A nanobody against Chaetoceros uracil phosphoribosyltransferase

An arginine on a helix is the landmark of this site on uracil phosphoribosyltransferase from Chaetoceros, and two loops of the starting nanobody meet around it. All structures here are computational estimates rather than measurements, as is every reported effect on binding.

Target sequence: MVSEHPILSHKISILRSSSTEPQSFRTVLRELTFHLGYEATSKLTTKPTPLTVPMGLDHVEATGATLAEKVALIPILRSGLGMVDSMLELVPKAAVHHIGMYRRDMMPVQYYNRLPRKCEADVAYILDPLIATSNTVMSVIGILKKWGVEKIHVVAVIASEEGITNLASTHPDVKITVGTIDKELTKDGNIFPGVGDAGDRLFGTPLIEDEEELMHPSKRRKSSADYTATK

Starting nanobody: QVQLVESGGGLVQPGGSLRLSCAASRSIRGFAFMGWYRQAPGKERESVASHVVGLPPDYADSVKGRFTISRDNAKNTVYLQMNSLKPEDTAVYYCTTVNERTMERSWGQGTQVTVSS

The predicted pose of the binder on its target:
């Protein structure tokens, strides 16, 4: 599902812009997540709940509605952390289970997982701002299926066309809500044009000159004052 | 790729304390996860303590209440304070992190902790 709203398109452009600093990036990501969260949770159901309403010096009994499903939020570390607070505003009683993934010998491996042994959630929402090749998200889906949750829903801000296609074909039972689709991946498997590295944008950890040289050894940038190594 | 160097290991009597340090070659402010693992001879490497930014520290049951993980971003250093040490805590202790940008895990070389009377 690709969300349609002119304000969403406007705010995604703010995330893309290199002029957006980490504080603004975090704020706009929270705002986008709140919007996408309403759309992603639209199929949740309610059940009647008794309540009392103030009336003068007394109160009256009434019937309200409360969410019927037990909800789990599954932020993928680290960039998924930027989406958690908005989802908790929508579903305050949701459990939050962080998952950290890395690659060992071309295989995805978790470095952080505190899922309880018994799954008590009816639905899990995977939170990841960017879906490039979808390999990480697909690994997390596998973990959650083994855990035993019945329904899985992926929420992202930007996904690649390739990533969405792979995800939908591999896991047709998983629901997907995304803010927009970027058609291209870089040769390194990153979304193009995307937003850069969402984790770096959120947490203010941009590449430094030394790290950039390792990624692009023929290029040199930055003043020598910030740089002690020489070649 | 970040380089991690552990120090502070050694020989200590049961009930004693040690403080392990893990110095990083780059800023650790950007790493959401930092952890300590240990490996006793003939056993698999196991998680001891982990710190994820914004979360409470997580500990193995065998060390909970005795060990404390902390980080000092200004010094690019992660610490493991080990109190009330037991012989079964004897192992090589490793510091680790994951670069979420590259999905690559980094390990230190390890530091030996020996708890013996």
């Amino acid at each position: 599902m690709v969300s349609e709203h002119p304000i969403l398109s406007h705010k995604i452009s703010i995330l893309r812009s290199s002029s957006t600093e980490p504080q603004s990036f975090r704020t706009v990501l929270r705002e986008l997540t709140f919007h996408l969260g309403y759309e992603a949770t639209s199929k949740l159901t309610t059940k009647p709940t008794p309540l009392t309403v103030p009336m003068g010096l007394d109160h009256v009994e009434a019937t309200g509605a409360t969410l019927a499903e037990k909800v789990a939020l599954i932020p993928i570390l680290r960039s998924g952390l930027g989406m958690v607070d908005s989802m908790l505003e929508l579903v305050p009683k949701a459990a939050v289970h962080h998952i950290g993934m890395y690659r060992r010998d071309m295989m995805p491996v978790q470095y952080y997982n505190r899922l309880p042994r018994k799954c008590e959630a009816d639905v899990a929402y995977i939170l990841d701002p960017l879906i490039a090749t979808s390999n990480t998200v697909m690994s997390v889906i596998g973990i959650l299926k083994k855990w035993g949750v019945e329904k899985i829903h992926v929420v992202a801000v930007i996904a690649s066309e390739e990533g969405i296609t792979n995800l939908a074909s591999t896991h047709p039972d998983v629901k997907i809500t995304v803010g927009t689709i970027d058609k291209e991946l870089t040769k390194d498997g990153n979304i193009f044009p995307g937003v850069g590295d969402a984790g770096d944008r959120l947490f203010g950890t941009p590449l430094i000159e030394d790290e950039e040289e390792l990624m692009h050894p023929s290029k040199r940038r930055k003043s020598s004052a910030d740089y002690t190594a020489t070649k | 790729q970040v380089q991690l160097v552990e120090s502070g290991g050694g020989l200590v009597q049961p009930g004693g304390s040690l403080r392990l340090s893990c110095a990083a070659s780059r800023s650790i402010r950007g790493f959401a996860f930092m952890g300590w693992y240990r490996q006793a001879p003939g056993k698999e490497r196991e998680s001891v303590a982990s710190h994820v930014v914004g979360l409470p520290p997580d500990y193995a049951d065998s060390v909970k209440g005795r060990f404390t993980i902390s980080r000092d971003n200004a010094k690019n250093t992660v610490y493991l304070q080990m109190n009330s040490l037991k012989p079964e805590d004897t192992a090589v202790y490793y510091c680790t992190t994951v670069n979420e940008r590259t999905m690559e895990r980094s390990w230190g070389q390890g530091t030996q902790v020996t708890v013996s009377s």

Numbering is sequential along each chain and follows no antibody scheme. The arginine is target R78, met by binder G30 and A32 from CDR1 and E100 from CDR3. CDR2 lies against target L77, H98, Y112 and R114. CDR3 also runs along the target strand from M101 to R103, touches target Y111 and reaches the acidic target residue D200.

Mutant 1. Against the target, L55→W with P56→T makes for a better predicted binder than the starting design. In CDR2, L55 rests on target H98 and Y112. The larger tryptophan leaves Y112, reaches target V84 and V96, and hydrogen-bonds to H98, as suits a broad ring with an NH donor. Position 56 has no lasting contact as either residue. The pose shifts, bringing binder F33 and S50 onto target Y112 and binder V52 onto target L81, while binder R29 loses its hydrogen bond to the backbone of target G204. Neither change is tested alone, and both are carried forward.

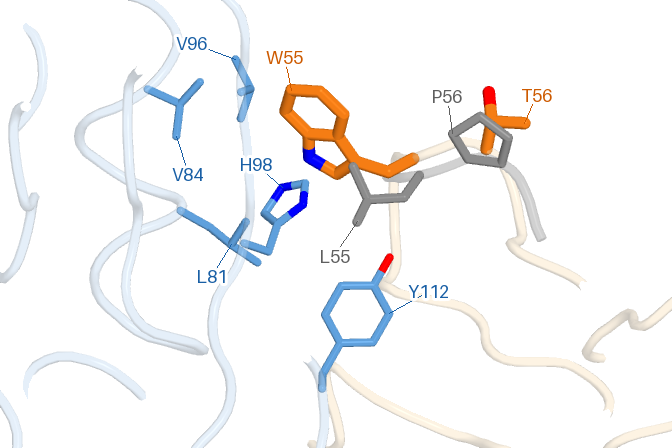
L55→W and P56→T beside target V84, V96, H98 and Y112, with old side chains gray, new ones orange and target residues blue. Here and below, any dashes link polar atoms that lie close in one sampled model; some don't hold up in repeat predictions, and the text doesn't count them.

Mutant 2. For A32→W with R101→N, the computed verdict is a large loss relative to the best design so far. Binder A32 in CDR1 touches target R78. Binder R101 in CDR3 sits near that like charge, but it also forms a salt bridge with target D200, hydrogen-bonds to the backbone of target T205 and leans on target L207. The mutant has no reliable pose. Asparagine may lack the necessary reach and charge, or tryptophan may crowd R78. Neither is kept.

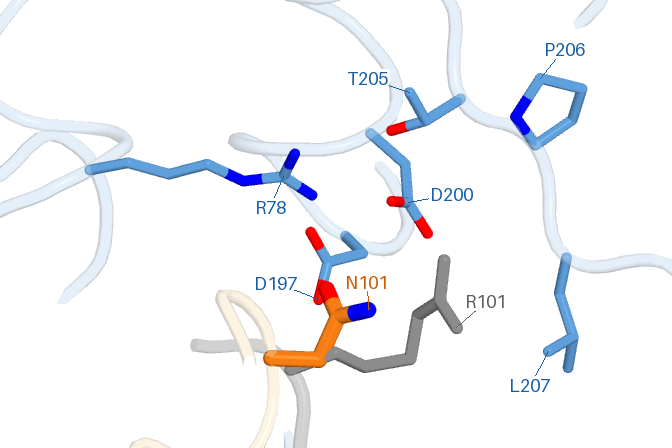
R101→N, laid onto the earlier design's pose, near target R78, D200, T205 and L207.

Mutant 3. With S27→L and G30→E in CDR1, modelled binding drops sharply. Binder S27 only grazes target E211, while the backbone of G30 hydrogen-bonds to target R78. A glutamate near an arginine looks attractive, but glycine may permit a loop shape that a side chain disturbs. The mutant cannot be placed with confidence, so the cause stays open, and the pair is dropped.

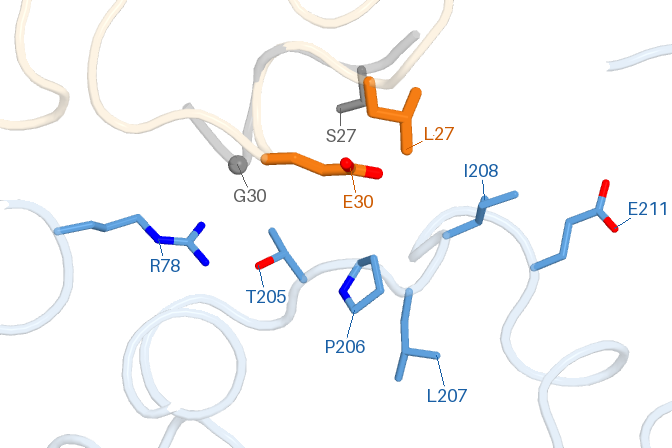
G30→E and S27→L with target R78, L207 and E211.

Mutant 4. As a result of M103→K and R105→M in CDR3, predicted affinity is gained. Binder K103 keeps the backbone hydrogen bond and packing with target R103, but gives up methionine's contacts with target M101 and Y102. Binder M105 retains target Y102 and adds target Y111, a plausible fit for a flexible nonpolar chain among aromatic rings. Elsewhere, binder R26 and R101 gain salt bridges to target E211, and R101 reaches target M215. Binder V98 leaves target Y102, and binder E100 loses its hydrogen bond to target Y111. The two changes share the credit and join the best design so far.

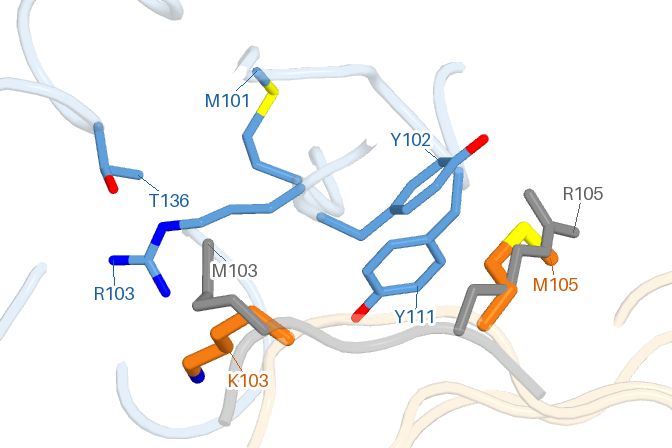
M103→K and R105→M with target M101, Y102, R103 and Y111.

Mutant 5. F33→L with R101→S makes for a much worse binder in the prediction. The ring of binder F33 in CDR1 lies against target Y111 and Y112, and binder R101 now pairs with both target D200 and E211. Serine can replace neither salt bridge. No dependable pose emerges, but a second loss with a short, neutral residue at 101 suggests that the arginine matters. Both changes are discarded.

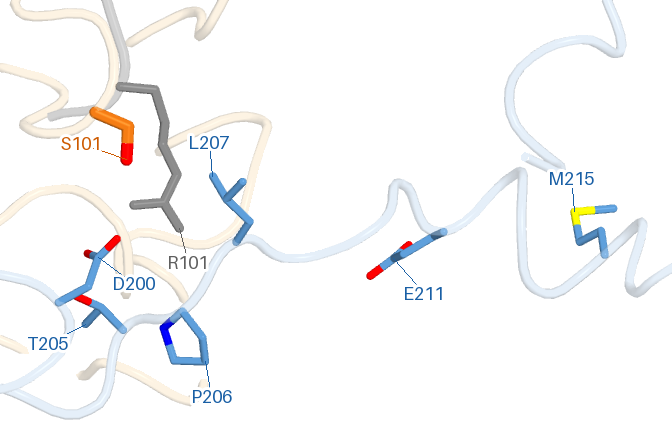
R101→S among target D200, T205, L207, E211 and M215.

Mutant 6. The computed verdict on V52→L with K103→Y is a large loss. Binder V52 in CDR2 nestles among target L77, L81, H98 and Y112, where a longer side chain may not fit. Binder K103 pairs its backbone with target R103, which tyrosine could in principle also do. Without a trustworthy pose the two effects cannot be separated, and the best design so far stands.

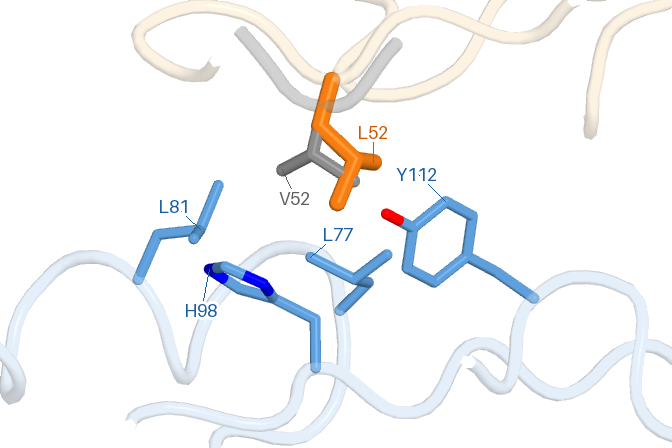
V52→L among target L77, L81, H98 and Y112.

Mutant 7. With R26→K and K103→W, binding falls steeply, per the model. Binder W103 keeps its backbone bond to target R103 and adds packing against target Y102, P108 and T136. In CDR1, however, K26 loses the arginine's salt bridge to target E211 and merely brushes target Y227. Binder R101 also loses target E211 and M215. The extra packing apparently fails to make up for the lost charge pairs, and neither change is kept.

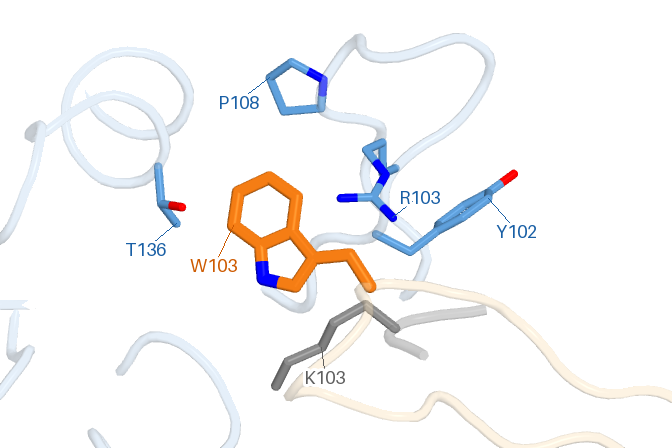
K103→W with target Y102, R103, P108 and T136.

Mutant 8. As a result of F33→Y and V52→Y, much of the predicted affinity is lost. One change adds a hydroxyl to the ring facing target Y111 and Y112. The other puts a large ring where valine meets target L77, L81, H98 and Y112. Crowding is a reasonable guess, though there is no settled pose to confirm it. The pair is set aside.

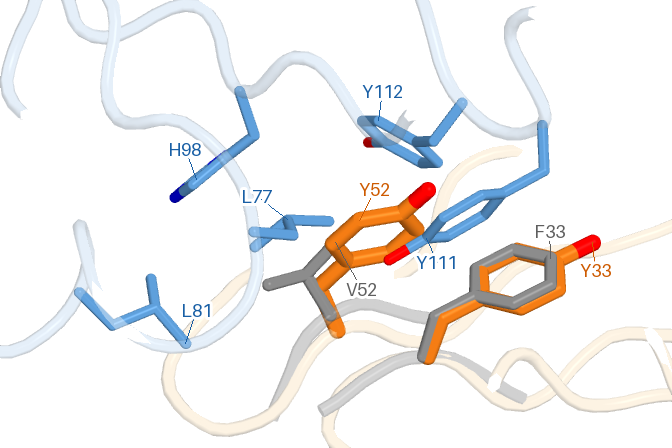
V52→Y and F33→Y, laid onto the earlier design's pose, with target L77, L81, H98, Y111 and Y112.

Mutant 9. Together, A32→F, F33→L and D58→E make for a far worse predicted binder. In the best design so far, A32 touches target R78 and F203, F33 covers target Y111 and Y112, and D58 in CDR2 hydrogen-bonds to Y112 while resting on target R114. Glutamate keeps the charge but may overshoot that hydrogen bond. The mutant has no convincing placement, so the contacts cannot single out a cause. None of the three is retained.

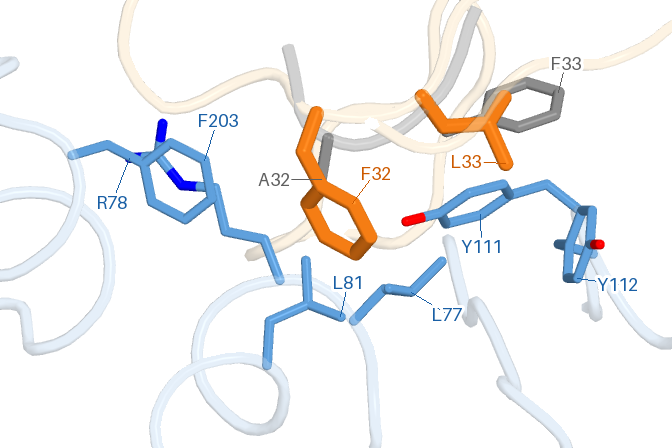
A32→F and F33→L, laid onto the earlier design's pose, near target R78, Y111, Y112 and F203.

Mutant 10. For A32→F, F33→V and W55→L, the computed verdict is a large gain. The pose shifts, and binder F32 trades target F203 for L77 and L81 while staying on target R78. The smaller V33 keeps only target Y111. Binder L55, the starting residue again, gives up target V84, V96 and the hydrogen bond to H98, and settles against target L77, H98 and Y112. Binder S50 now hydrogen-bonds to the backbone of target Y111, while binder T56 bonds through its own backbone to target Y112 and touches target R114. Binder R26 loses its salt bridge to target E211, G30 its bond to target R78, and S50 its packing on target Y112. Since F32 also appears in mutant 9, its value probably depends on its neighbours, with valine perhaps making room for the ring. All three changes are carried forward.

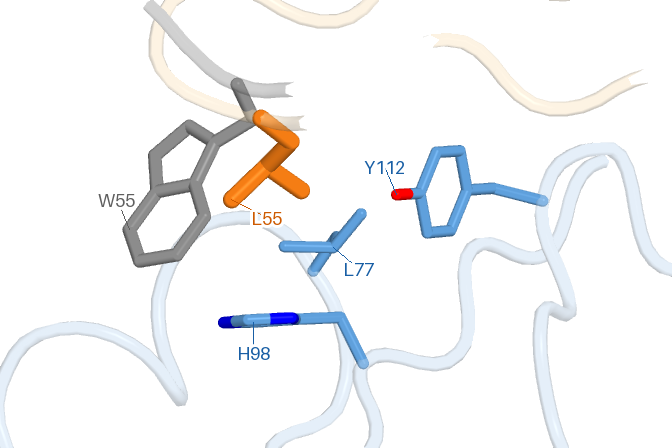
W55→L, with the old binder laid onto the new pose, beside target L77, H98 and Y112.

Mutant 11. With V52→I, P57→I and E104→D, modelled binding drops far below that of the best design so far. Binder V52 touches target L77, Y111 and Y112, whereas isoleucine keeps only Y112. Position 57 loses its backbone hydrogen bond to target R114. Nearby, binder S50 and T56 lose their hydrogen bonds and L55 leaves target Y112. In return, binder D104 turns a glancing contact with target R103 into a salt bridge, T56 rests against target Y112, and E100 bonds to target Y111. The loosening of CDR2 seems to outweigh these additions, and the changes are dropped.

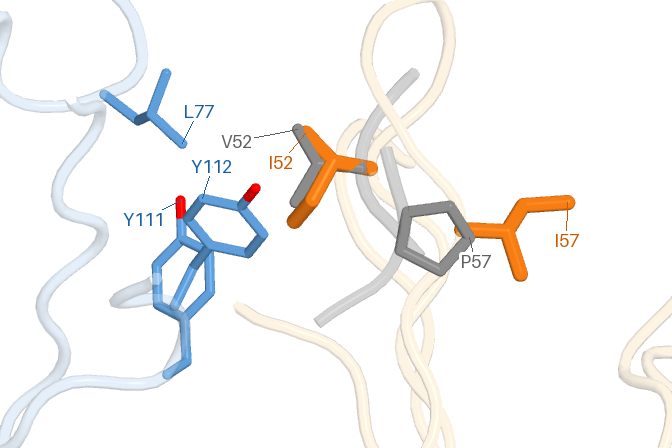
V52→I and P57→I with target L77, Y111 and Y112.

Mutant 12. As a result of F32→V and T56→P, a great deal of expected affinity is lost. Binder V32 still touches target R78 but no longer reaches target L77 or L81. Binder P56 keeps the backbone bond to target Y112 but loses target R114. Binder E100 gains a hydrogen bond to target Y111. Reduced packing is the likely cost, though it cannot be divided between the two positions. Neither change stays.

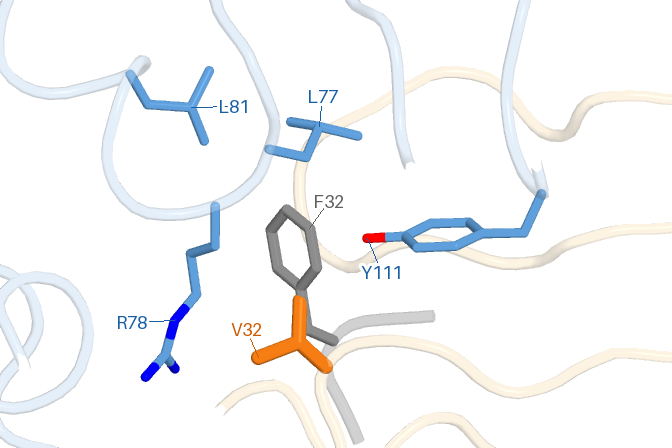
F32→V with target L77, R78, L81 and Y111.

Mutant 13. F32→Y with L55→N makes for a much weaker binder, as modelled. Binder F32 lies on target L77, R78 and L81, and binder L55 on target L77, H98 and Y112. Both changes therefore bring polar groups toward the same leucine, where shedding water could be costly. No reliable pose is available to check this, and the best design so far stands.

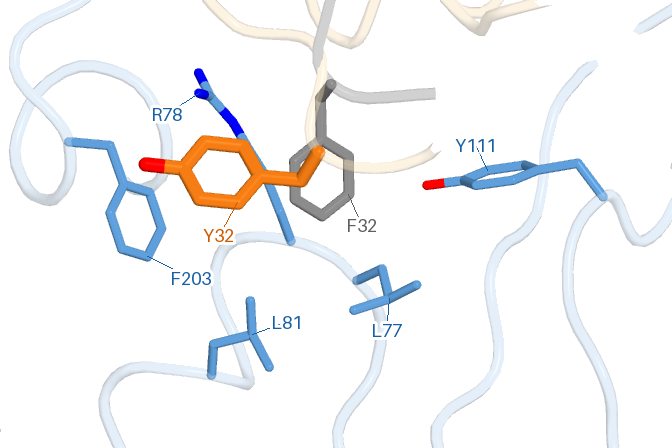
F32→Y with target L77, R78, L81 and F203.

Mutant 14. The computed verdict on V52→I with K103→W is a large loss. Binder V52 fits against target L77, Y111 and Y112, while binder K103 now hydrogen-bonds to the backbones of both target L77 and R103. Added bulk could disturb either spot, but the mutant's pose is too uncertain to tell. Neither change is adopted.

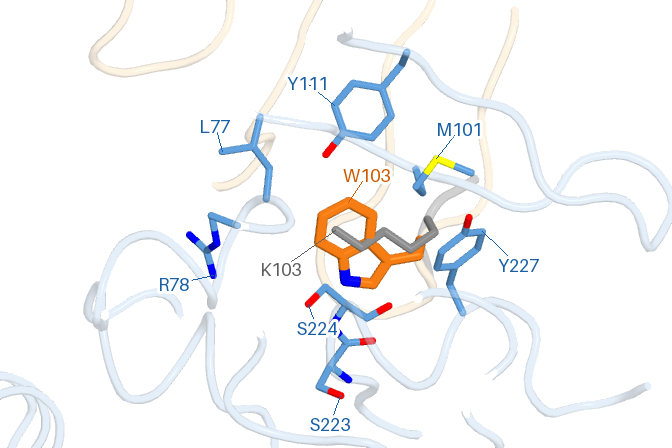
K103→W with target L77, R78, M101 and Y111.

The best design overall is mutant 10, which has a confidently modelled interface and is predicted to bind far better than the start. Its net changes are A32→F, F33→V, P56→T, M103→K and R105→M.

Final nanobody: QVQLVESGGGLVQPGGSLRLSCAASRSIRGFFVMGWYRQAPGKERESVASHVVGLTPDYADSVKGRFTISRDNAKNTVYLQMNSLKPEDTAVYYCTTVNERTKEMSWGQGTQVTVSS

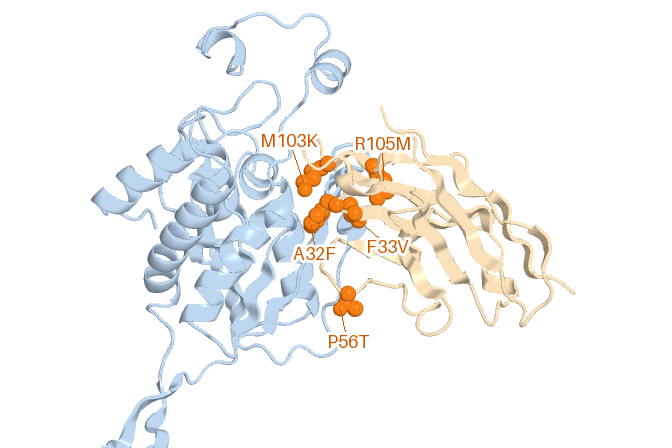
The whole final complex, with the target pale blue, the binder pale orange and side chains that differ from the start as orange spheres.

The predictions favor a closely fitted nonpolar surface over target L77, L81, Y111 and Y112. On the binder, that means phenylalanine at 32, also lying against target R78, with compact valines at 33 and 52 and leucine at 55. Binder S50, T56, P57 and D58 line the target stretch from Y111 to R114 with hydrogen bonds involving backbone atoms, and framework D61 pairs with target R117. In CDR3, the predictions favor a long, positive R101 for target D200 and E211, lysine at 103 with its backbone paired to target R103, and nonpolar V98 and M105 on target Y102.

They disfavor designs that enlarge binder position 52, put an aromatic ring at 103, shorten and neutralize 101, or add polarity at 32 and 55. Each of these preferences comes from changes made in combination, so the residues at 32, 33 and 55 in particular are best kept as a set.